Substitutions in a nanobody directed at nitrate reductase

A proline sits where a loop runs into a β-strand on the target, nitrate reductase from Alphaproteobacteria (possibly a single domain of it). Neighbouring strands present leucine, isoleucine and arginine side chains to the binder, a nanobody. All structures and binding changes described here are computed, not measured.

Target sequence: MTGFFNPLARRPKPGYREAVDRIKAETRSCLELSDDVTVSVTELNCREPGCPDTETIIAILRVGQSPRIARIHKAIPEVEMAELAAALSALPP

Starting nanobody: EVQLLESGGGEVQPGGSLRLSCAASGFSFRYYYLSWYRQAPGKQREWVSTILFEGLAAYAESVKGRFTISRDNAKNTLYLQMSSLRAEDTAVYYCARERSGPPGSVGTEEMDVWGQGTLVTVKP

The two are predicted to dock like this:
Amino acid sequence: MTGFFNPLARRPKPGYREAVDRIKAETRSCLELSDDVTVSVTELNCREPGCPDTETIIAILRVGQSPRIARIHKAIPEVEMAELAAALSALPP
Amino acid sequence: EVQLLESGGGEVQPGGSLRLSCAASGFSFRYYYLSWYRQAPGKQREWVSTILFEGLAAYAESVKGRFTISRDNAKNTLYLQMSSLRAEDTAVYYCARERSGPPGSVGTEEMDVWGQGTLVTVKP
Repeated sequence: MTGFFNPLARRPKPGYREAVDRIKAETRSCLELSDDVTVSVTELNCREPGCPDTETIIAILRVGQSPRIARIHKAIPEVEMAELAAALSALPP
Repeated sequence: EVQLLESGGGEVQPGGSLRLSCAASGFSFRYYYLSWYRQAPGKQREWVSTILFEGLAAYAESVKGRFTISRDNAKNTLYLQMSSLRAEDTAVYYCARERSGPPGSVGTEEMDVWGQGTLVTVKP
């Protein structure tokens, strides 16, 4: 477990802010969202029985409509684009 | 037992204001998205507002600019501040809890706990 301070890492992990920005951009691209739609990306740490320890929650807020919610059972920096795309494609239109 | 209990309804003149409260118990309030819905007599229940995490909220077009949703995680309470009330706002108002299922699940009809409702009457 050395990736945090390993200057020799071949592929640096994205930073937290960079990961948030990537998830937002991919969400907009996958769903072809117009500029008036808000994409919120939040990390939750749930301690309840039956909750995942960590979730990334993507909320898509369109004026006049209830939010559309996608959940990925990983911390924000650990979300992979393939699983993000899968979660987004499972959302109803 | 998981419960939501609305209060604050009543009669008000057009242009008036009311603040609705929804007291939550039996669950870890801060981990849930919370919404207000309303149902006028003879009509389908309609979405009013949703609050995600502190500060991020969405509103139905018919109430935007007049209603403000908020939450107090320390008091396990959801609020709806209503102002500039109109006759068409007359309805039973419900608070509801949502936590989506598996990744990609739709949340529009997936409220898993509902309160009993509080009546708001705006005099014609």

Numbering runs sequentially along each chain, without an antibody scheme. Initially, binder Thr50 and Ala58 rest on that proline, target Pro67, while binder Tyr33, Phe53 and Leu56 cover the hydrophobic strands. Each variant is made from, and compared with, the best design so far, called the template.

V106I in CDR3 leaves predicted binding unchanged. Valine has no lasting contact, whereas the larger isoleucine reaches target Ala90, with no evident benefit.

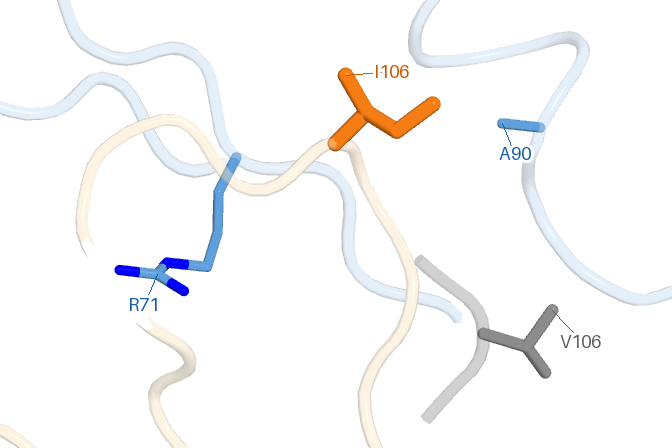
V106I near target Arg71 and Ala90, with the old side chain gray, the new one orange and target residues blue. The close-ups each come from a single predicted structure, whose polar contacts are dashed; some don't hold up in repeat predictions, and the text doesn't count them.

With A58D in CDR2, predicted binding is greatly reduced. Alanine lies against target Pro67, and the aspartate variant cannot be placed reliably. A larger, charged group is probably hard to bury against the nonpolar ring.

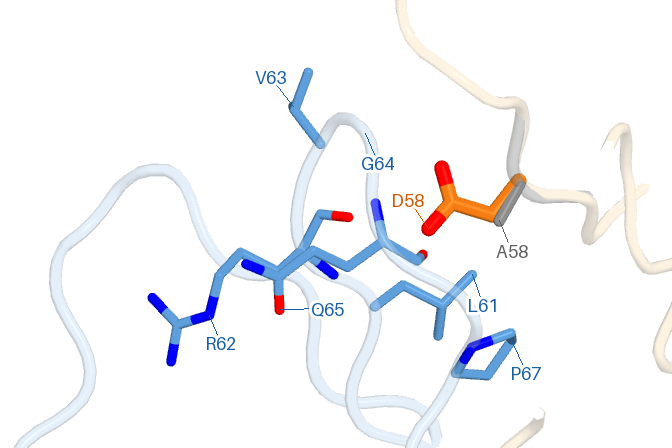
A58D laid onto the template's pose, near target Leu61, Gln65 and Pro67.

R99W in CDR3 makes no appreciable difference to predicted binding. Arginine only grazes target Arg71. Tryptophan hydrogen-bonds to that residue, but through its backbone, an interaction that makes no direct use of the indole ring.

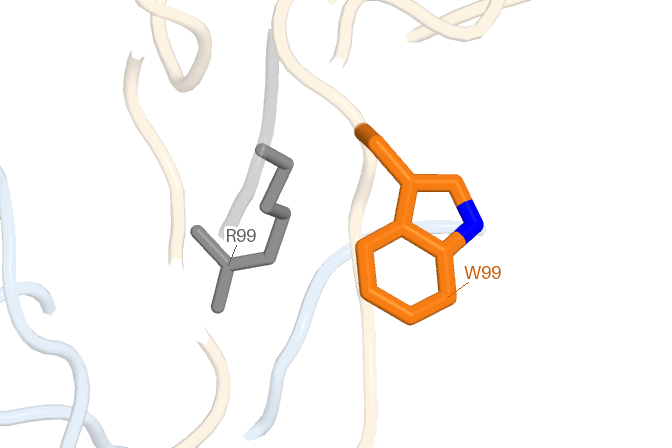
R99W, with the old binder laid onto the new pose.

Predicted binding is also unchanged by P103T in CDR3. Proline brushes target His73, while threonine sits against target Leu91. Binder Leu56 loses contact with target Leu61, which may offset any gain.

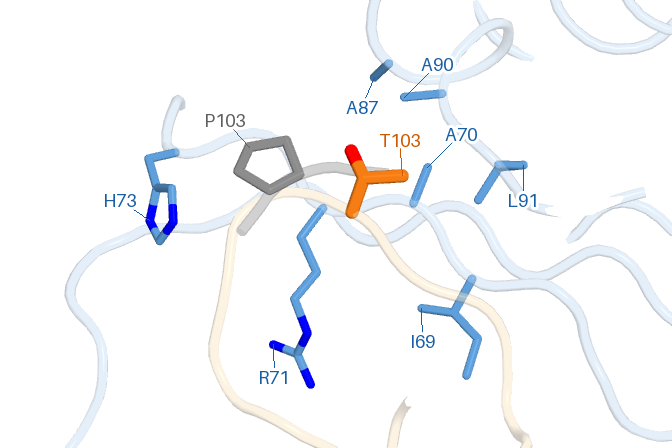
P103T with target Arg71, His73 and Leu91.

A58Y reduces predicted binding. The alanine contact with target Pro67 gives way to an uncertain pose. Since both an aromatic and an acidic replacement fare poorly, limited room is a plausible shared cause.

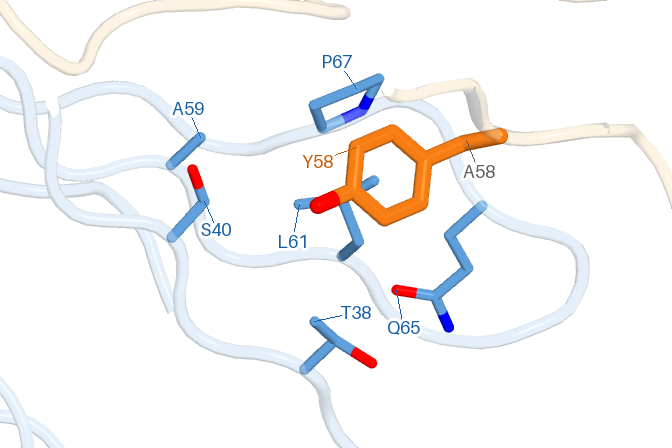
A58Y laid onto the template's pose, near target Leu61 and Pro67.

S105R in CDR3 improves predicted binding and becomes the template. Serine has no stable partner, but arginine hydrogen-bonds to the backbones of target Ser66 and Pro93 and lies against target Ser66 and Arg68. Its reach and multiple donors apparently outweigh the nearby positive charge of Arg68. Elsewhere, binder Tyr59 and Gly104 gain backbone-to-backbone hydrogen bonds with target Gly64 and Ile69, respectively, and binder Lys64 meets target Val63.

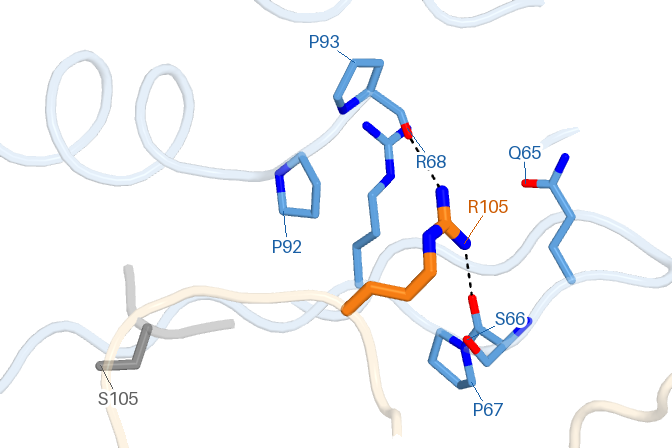
S105R with target Ser66, Arg68 and Pro93.

After R105Q, predicted binding is reduced. Glutamine keeps none of arginine's steady contacts with target Ser66, Arg68 and Pro93. Like serine, it can donate hydrogen bonds but may be too short to span these partners. Arginine stays.

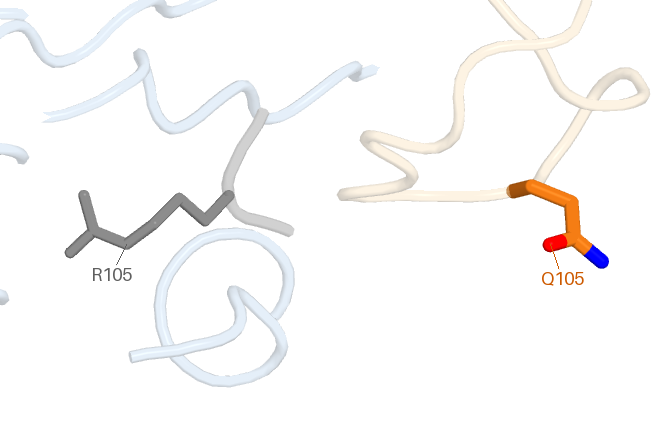
R105Q, with the old binder laid onto the new pose.

Y31F in CDR1 is neutral for predicted binding. Both rings contact target Leu44, Cys46 and Cys51. Removing the hydroxyl costs only the contact with target Glu48, which appears dispensable.

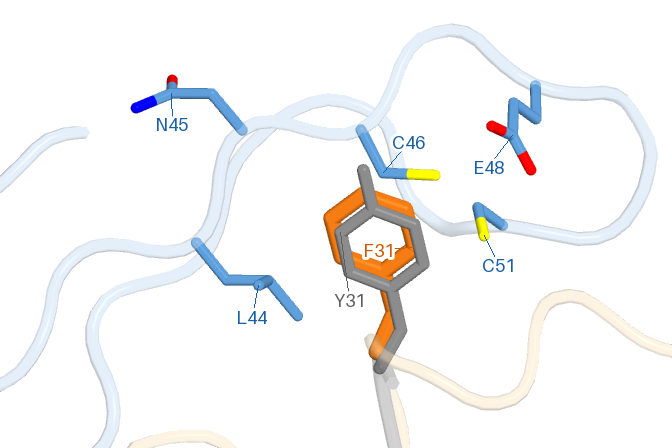
Y31F with target Leu44, Cys46, Glu48 and Cys51.

P103S gives improved predicted binding and is carried forward. In this template, proline rests on target Ala70, Ala87 and Leu91, and serine trades that packing for a hydrogen bond to the backbone of target Arg71. Binder Ala58 gains contact with target Leu61, while binder Arg105 stops packing against target Ser66. A compact hydroxyl side chain may suit this spot: the branched threonine, tried in an earlier template, makes no such bond.

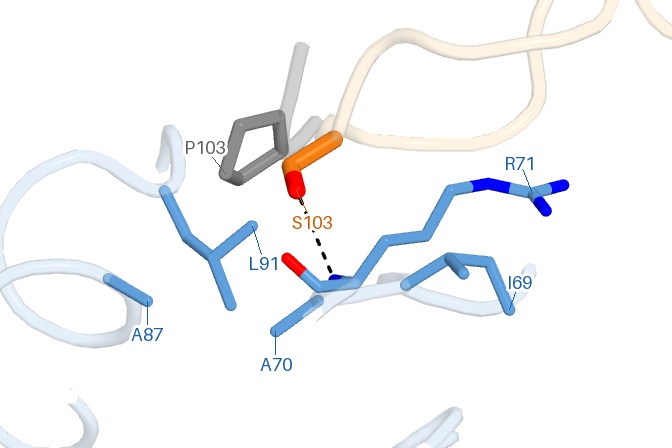
P103S with target Ala70, Arg71, Ala87 and Leu91.

L52H in CDR2 sharply reduces predicted binding. Leucine only skims target Ala59, Leu61 and Ile69, yet the histidine variant has no dependable pose. Such light contacts do not explain the size of the loss, although a rigid, polar ring may fit this hydrophobic patch poorly.

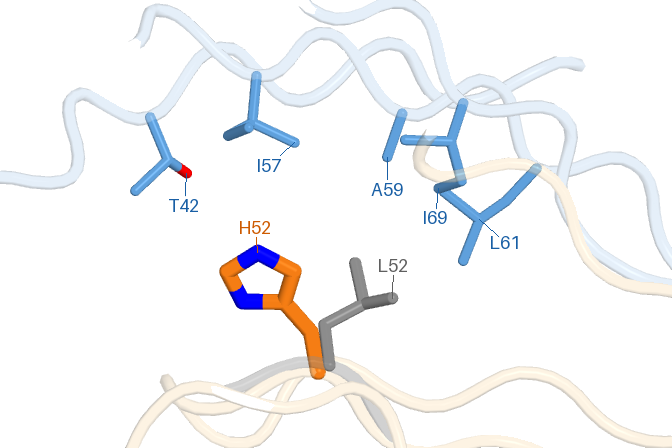
L52H laid onto the template's pose, near target Ala59, Leu61 and Ile69.

With F53I/P102I, predicted binding is improved, and both substitutions enter the template. In CDR2, phenylalanine covers target Thr42, Leu44 and Ile57, of which isoleucine retains only Leu44. In CDR3, Pro102 hardly reaches target Arg71, whereas Ile102 hydrogen-bonds to it through its own backbone, perhaps because removing the proline ring frees the main chain. Binder Tyr33 gains contact with target Ile57, and binder Leu52 replaces Leu56 against target Leu61. Neither substitution is tested alone, so neither can take the credit.

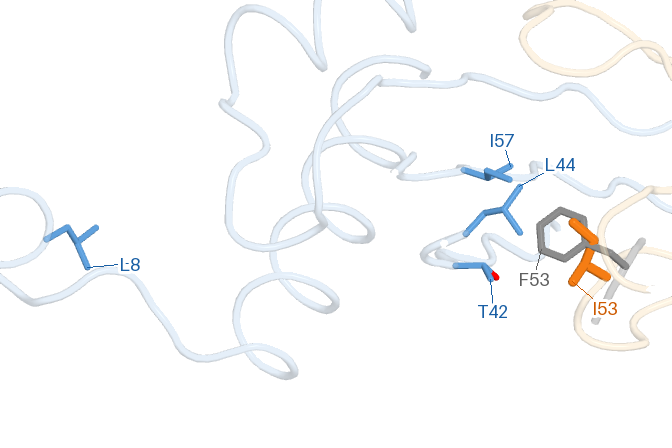
F53I with target Thr42, Leu44 and Ile57.

G104A in CDR3 leaves predicted binding unchanged. Its backbone-to-backbone hydrogen bond with target Ile69 persists, so an added methyl group seems tolerated.

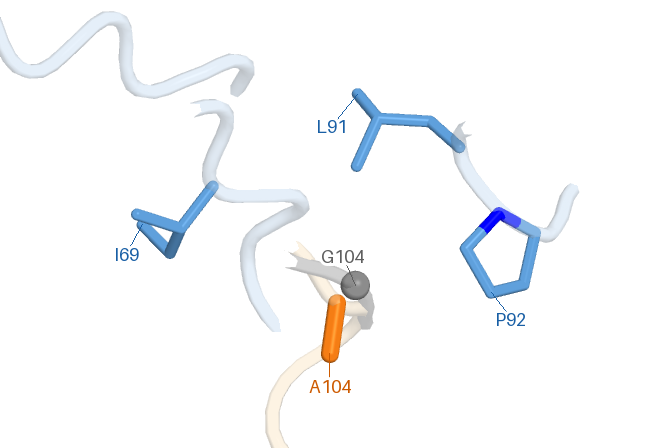
G104A with target Ile69, Leu91 and Pro92.

For Y59S in CDR2, predicted binding holds steady. Tyrosine and serine both have only marginal contact with target Gly64 and Gln65, suggesting that the ring contributes little.

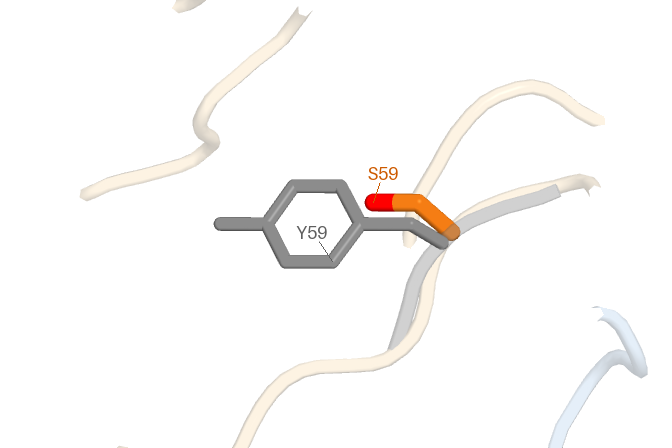
Close-up of Y59S.

S28R in CDR1 has no net effect on predicted binding. Serine hydrogen-bonds to target Glu48. Arginine instead lies against Glu48, forms a salt bridge with it and bonds to the backbone of target Pro49. The cost of ordering and desolvating a long, charged side chain may cancel these additions.

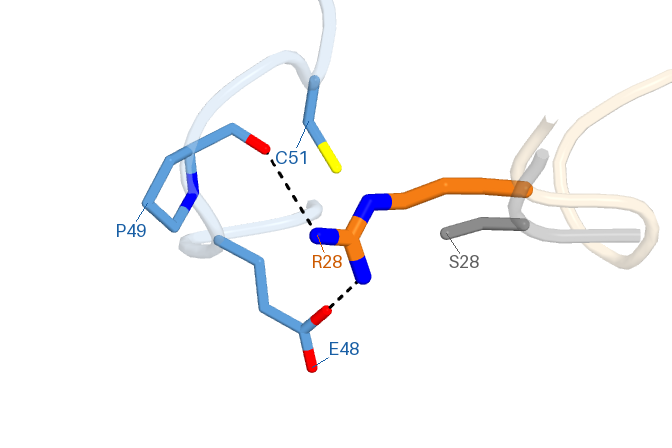
S28R with target Glu48, Pro49 and Cys51.

S103D reduces predicted binding, so serine is retained. Aspartate still hydrogen-bonds to the backbone of target Arg71 and adds contact with target Ala70, while binder Leu56 returns to target Leu61. The contacts do not account for the loss; partial burial of a carboxylate is one possible cause.

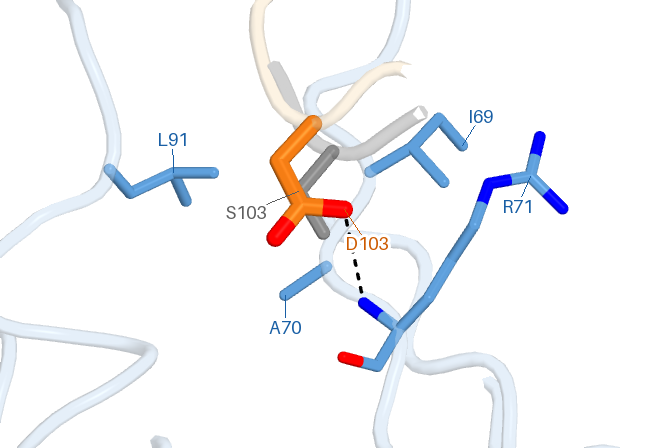
S103D with target Ala70, Arg71 and Leu91.

Predicted binding is unchanged with Y59T. Like tyrosine, threonine stays at the fringe of target Gly64 and Gln65. Binder Trp47, in the framework, loses a contact with target Pro67 at no apparent cost.

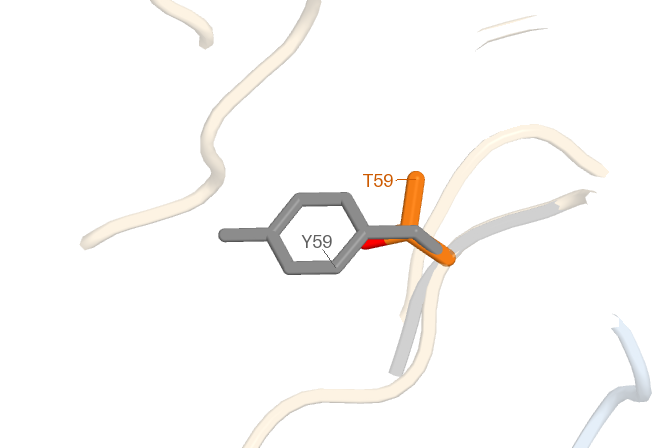
Close-up of Y59T.

Y33I in CDR1 improves predicted binding and is kept. Tyrosine touches target Ile57 and Ile69, and isoleucine only Ile69. However, binder Leu52 gains contact with target Ala59, and binder Leu56 with target Leu61. The smaller aliphatic side chain may let CDR2 settle closer to the hydrophobic strands.

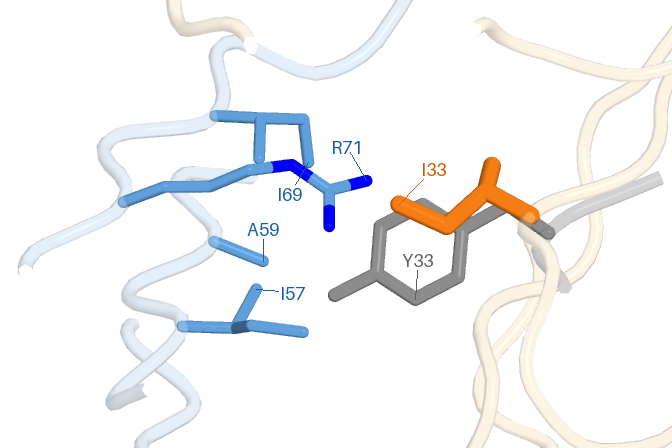
Y33I with target Ile57, Ala59 and Ile69.

G104S leaves predicted binding about where it is. Serine preserves glycine's main-chain hydrogen bond with target Ile69, as alanine does, consistent with a position that acts through its backbone.

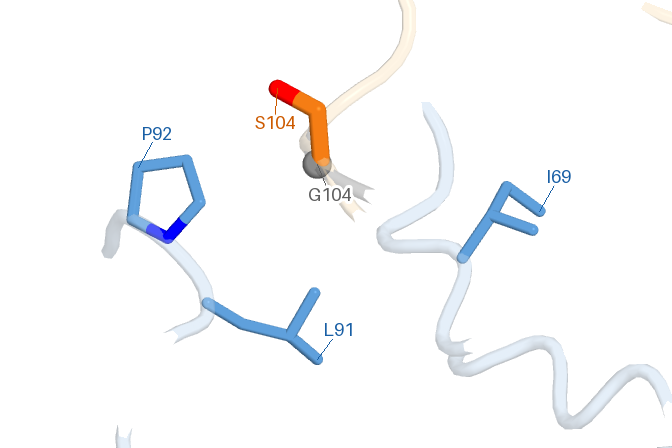
G104S with target Ile69, Leu91 and Pro92.

The best design overall carries Y33I/F53I/P102I/P103S/S105R. Its predicted binding is greatly improved over the start, and its interface is modelled with confidence.

Final nanobody: EVQLLESGGGEVQPGGSLRLSCAASGFSFRYYILSWYRQAPGKQREWVSTILIEGLAAYAESVKGRFTISRDNAKNTLYLQMSSLRAEDTAVYYCARERSGISGRVGTEEMDVWGQGTLVTVKP

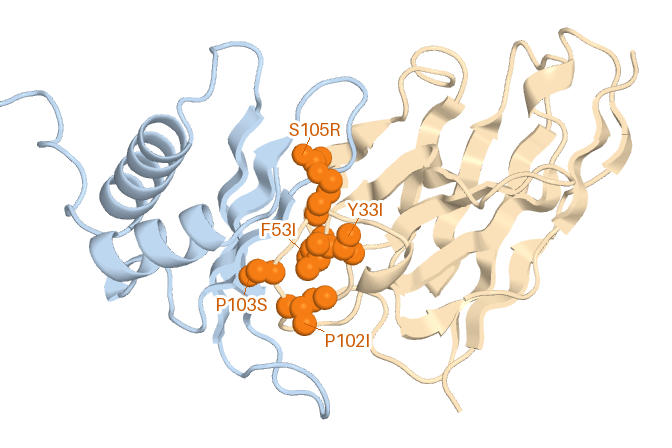
The final complex, with the target pale blue, the binder pale orange and side chains that differ from the start as orange spheres.

Against this target, the predictions favor a CDR3 that hydrogen-bonds along target Ser66 to Arg71, largely through backbone atoms. They prefer a small, neutral serine at binder position 103 and a long arginine at 105, which reaches the backbones of target Ser66 and Pro93. Glycine, alanine and serine all serve at binder position 104. Binder Glu98 adds a salt bridge to target Arg71, and binder Glu54 bonds to target Ser40 and Thr42, though no variant tests either.

Over target Leu44, Ala59, Leu61 and Ile69, the predictions favor aliphatic binder side chains: Ile33, Leu52 and Ile53, the last supported only together with Ile102. Binder position 58 is best kept small against target Pro67. The binder substitutions to avoid are bulk or negative charge at 58, histidine at 52, aspartate at 103 and a shorter polar side chain at 105. Those tried at 28, 31, 59, 99 and 106 leave predicted binding unchanged, even when they add contacts.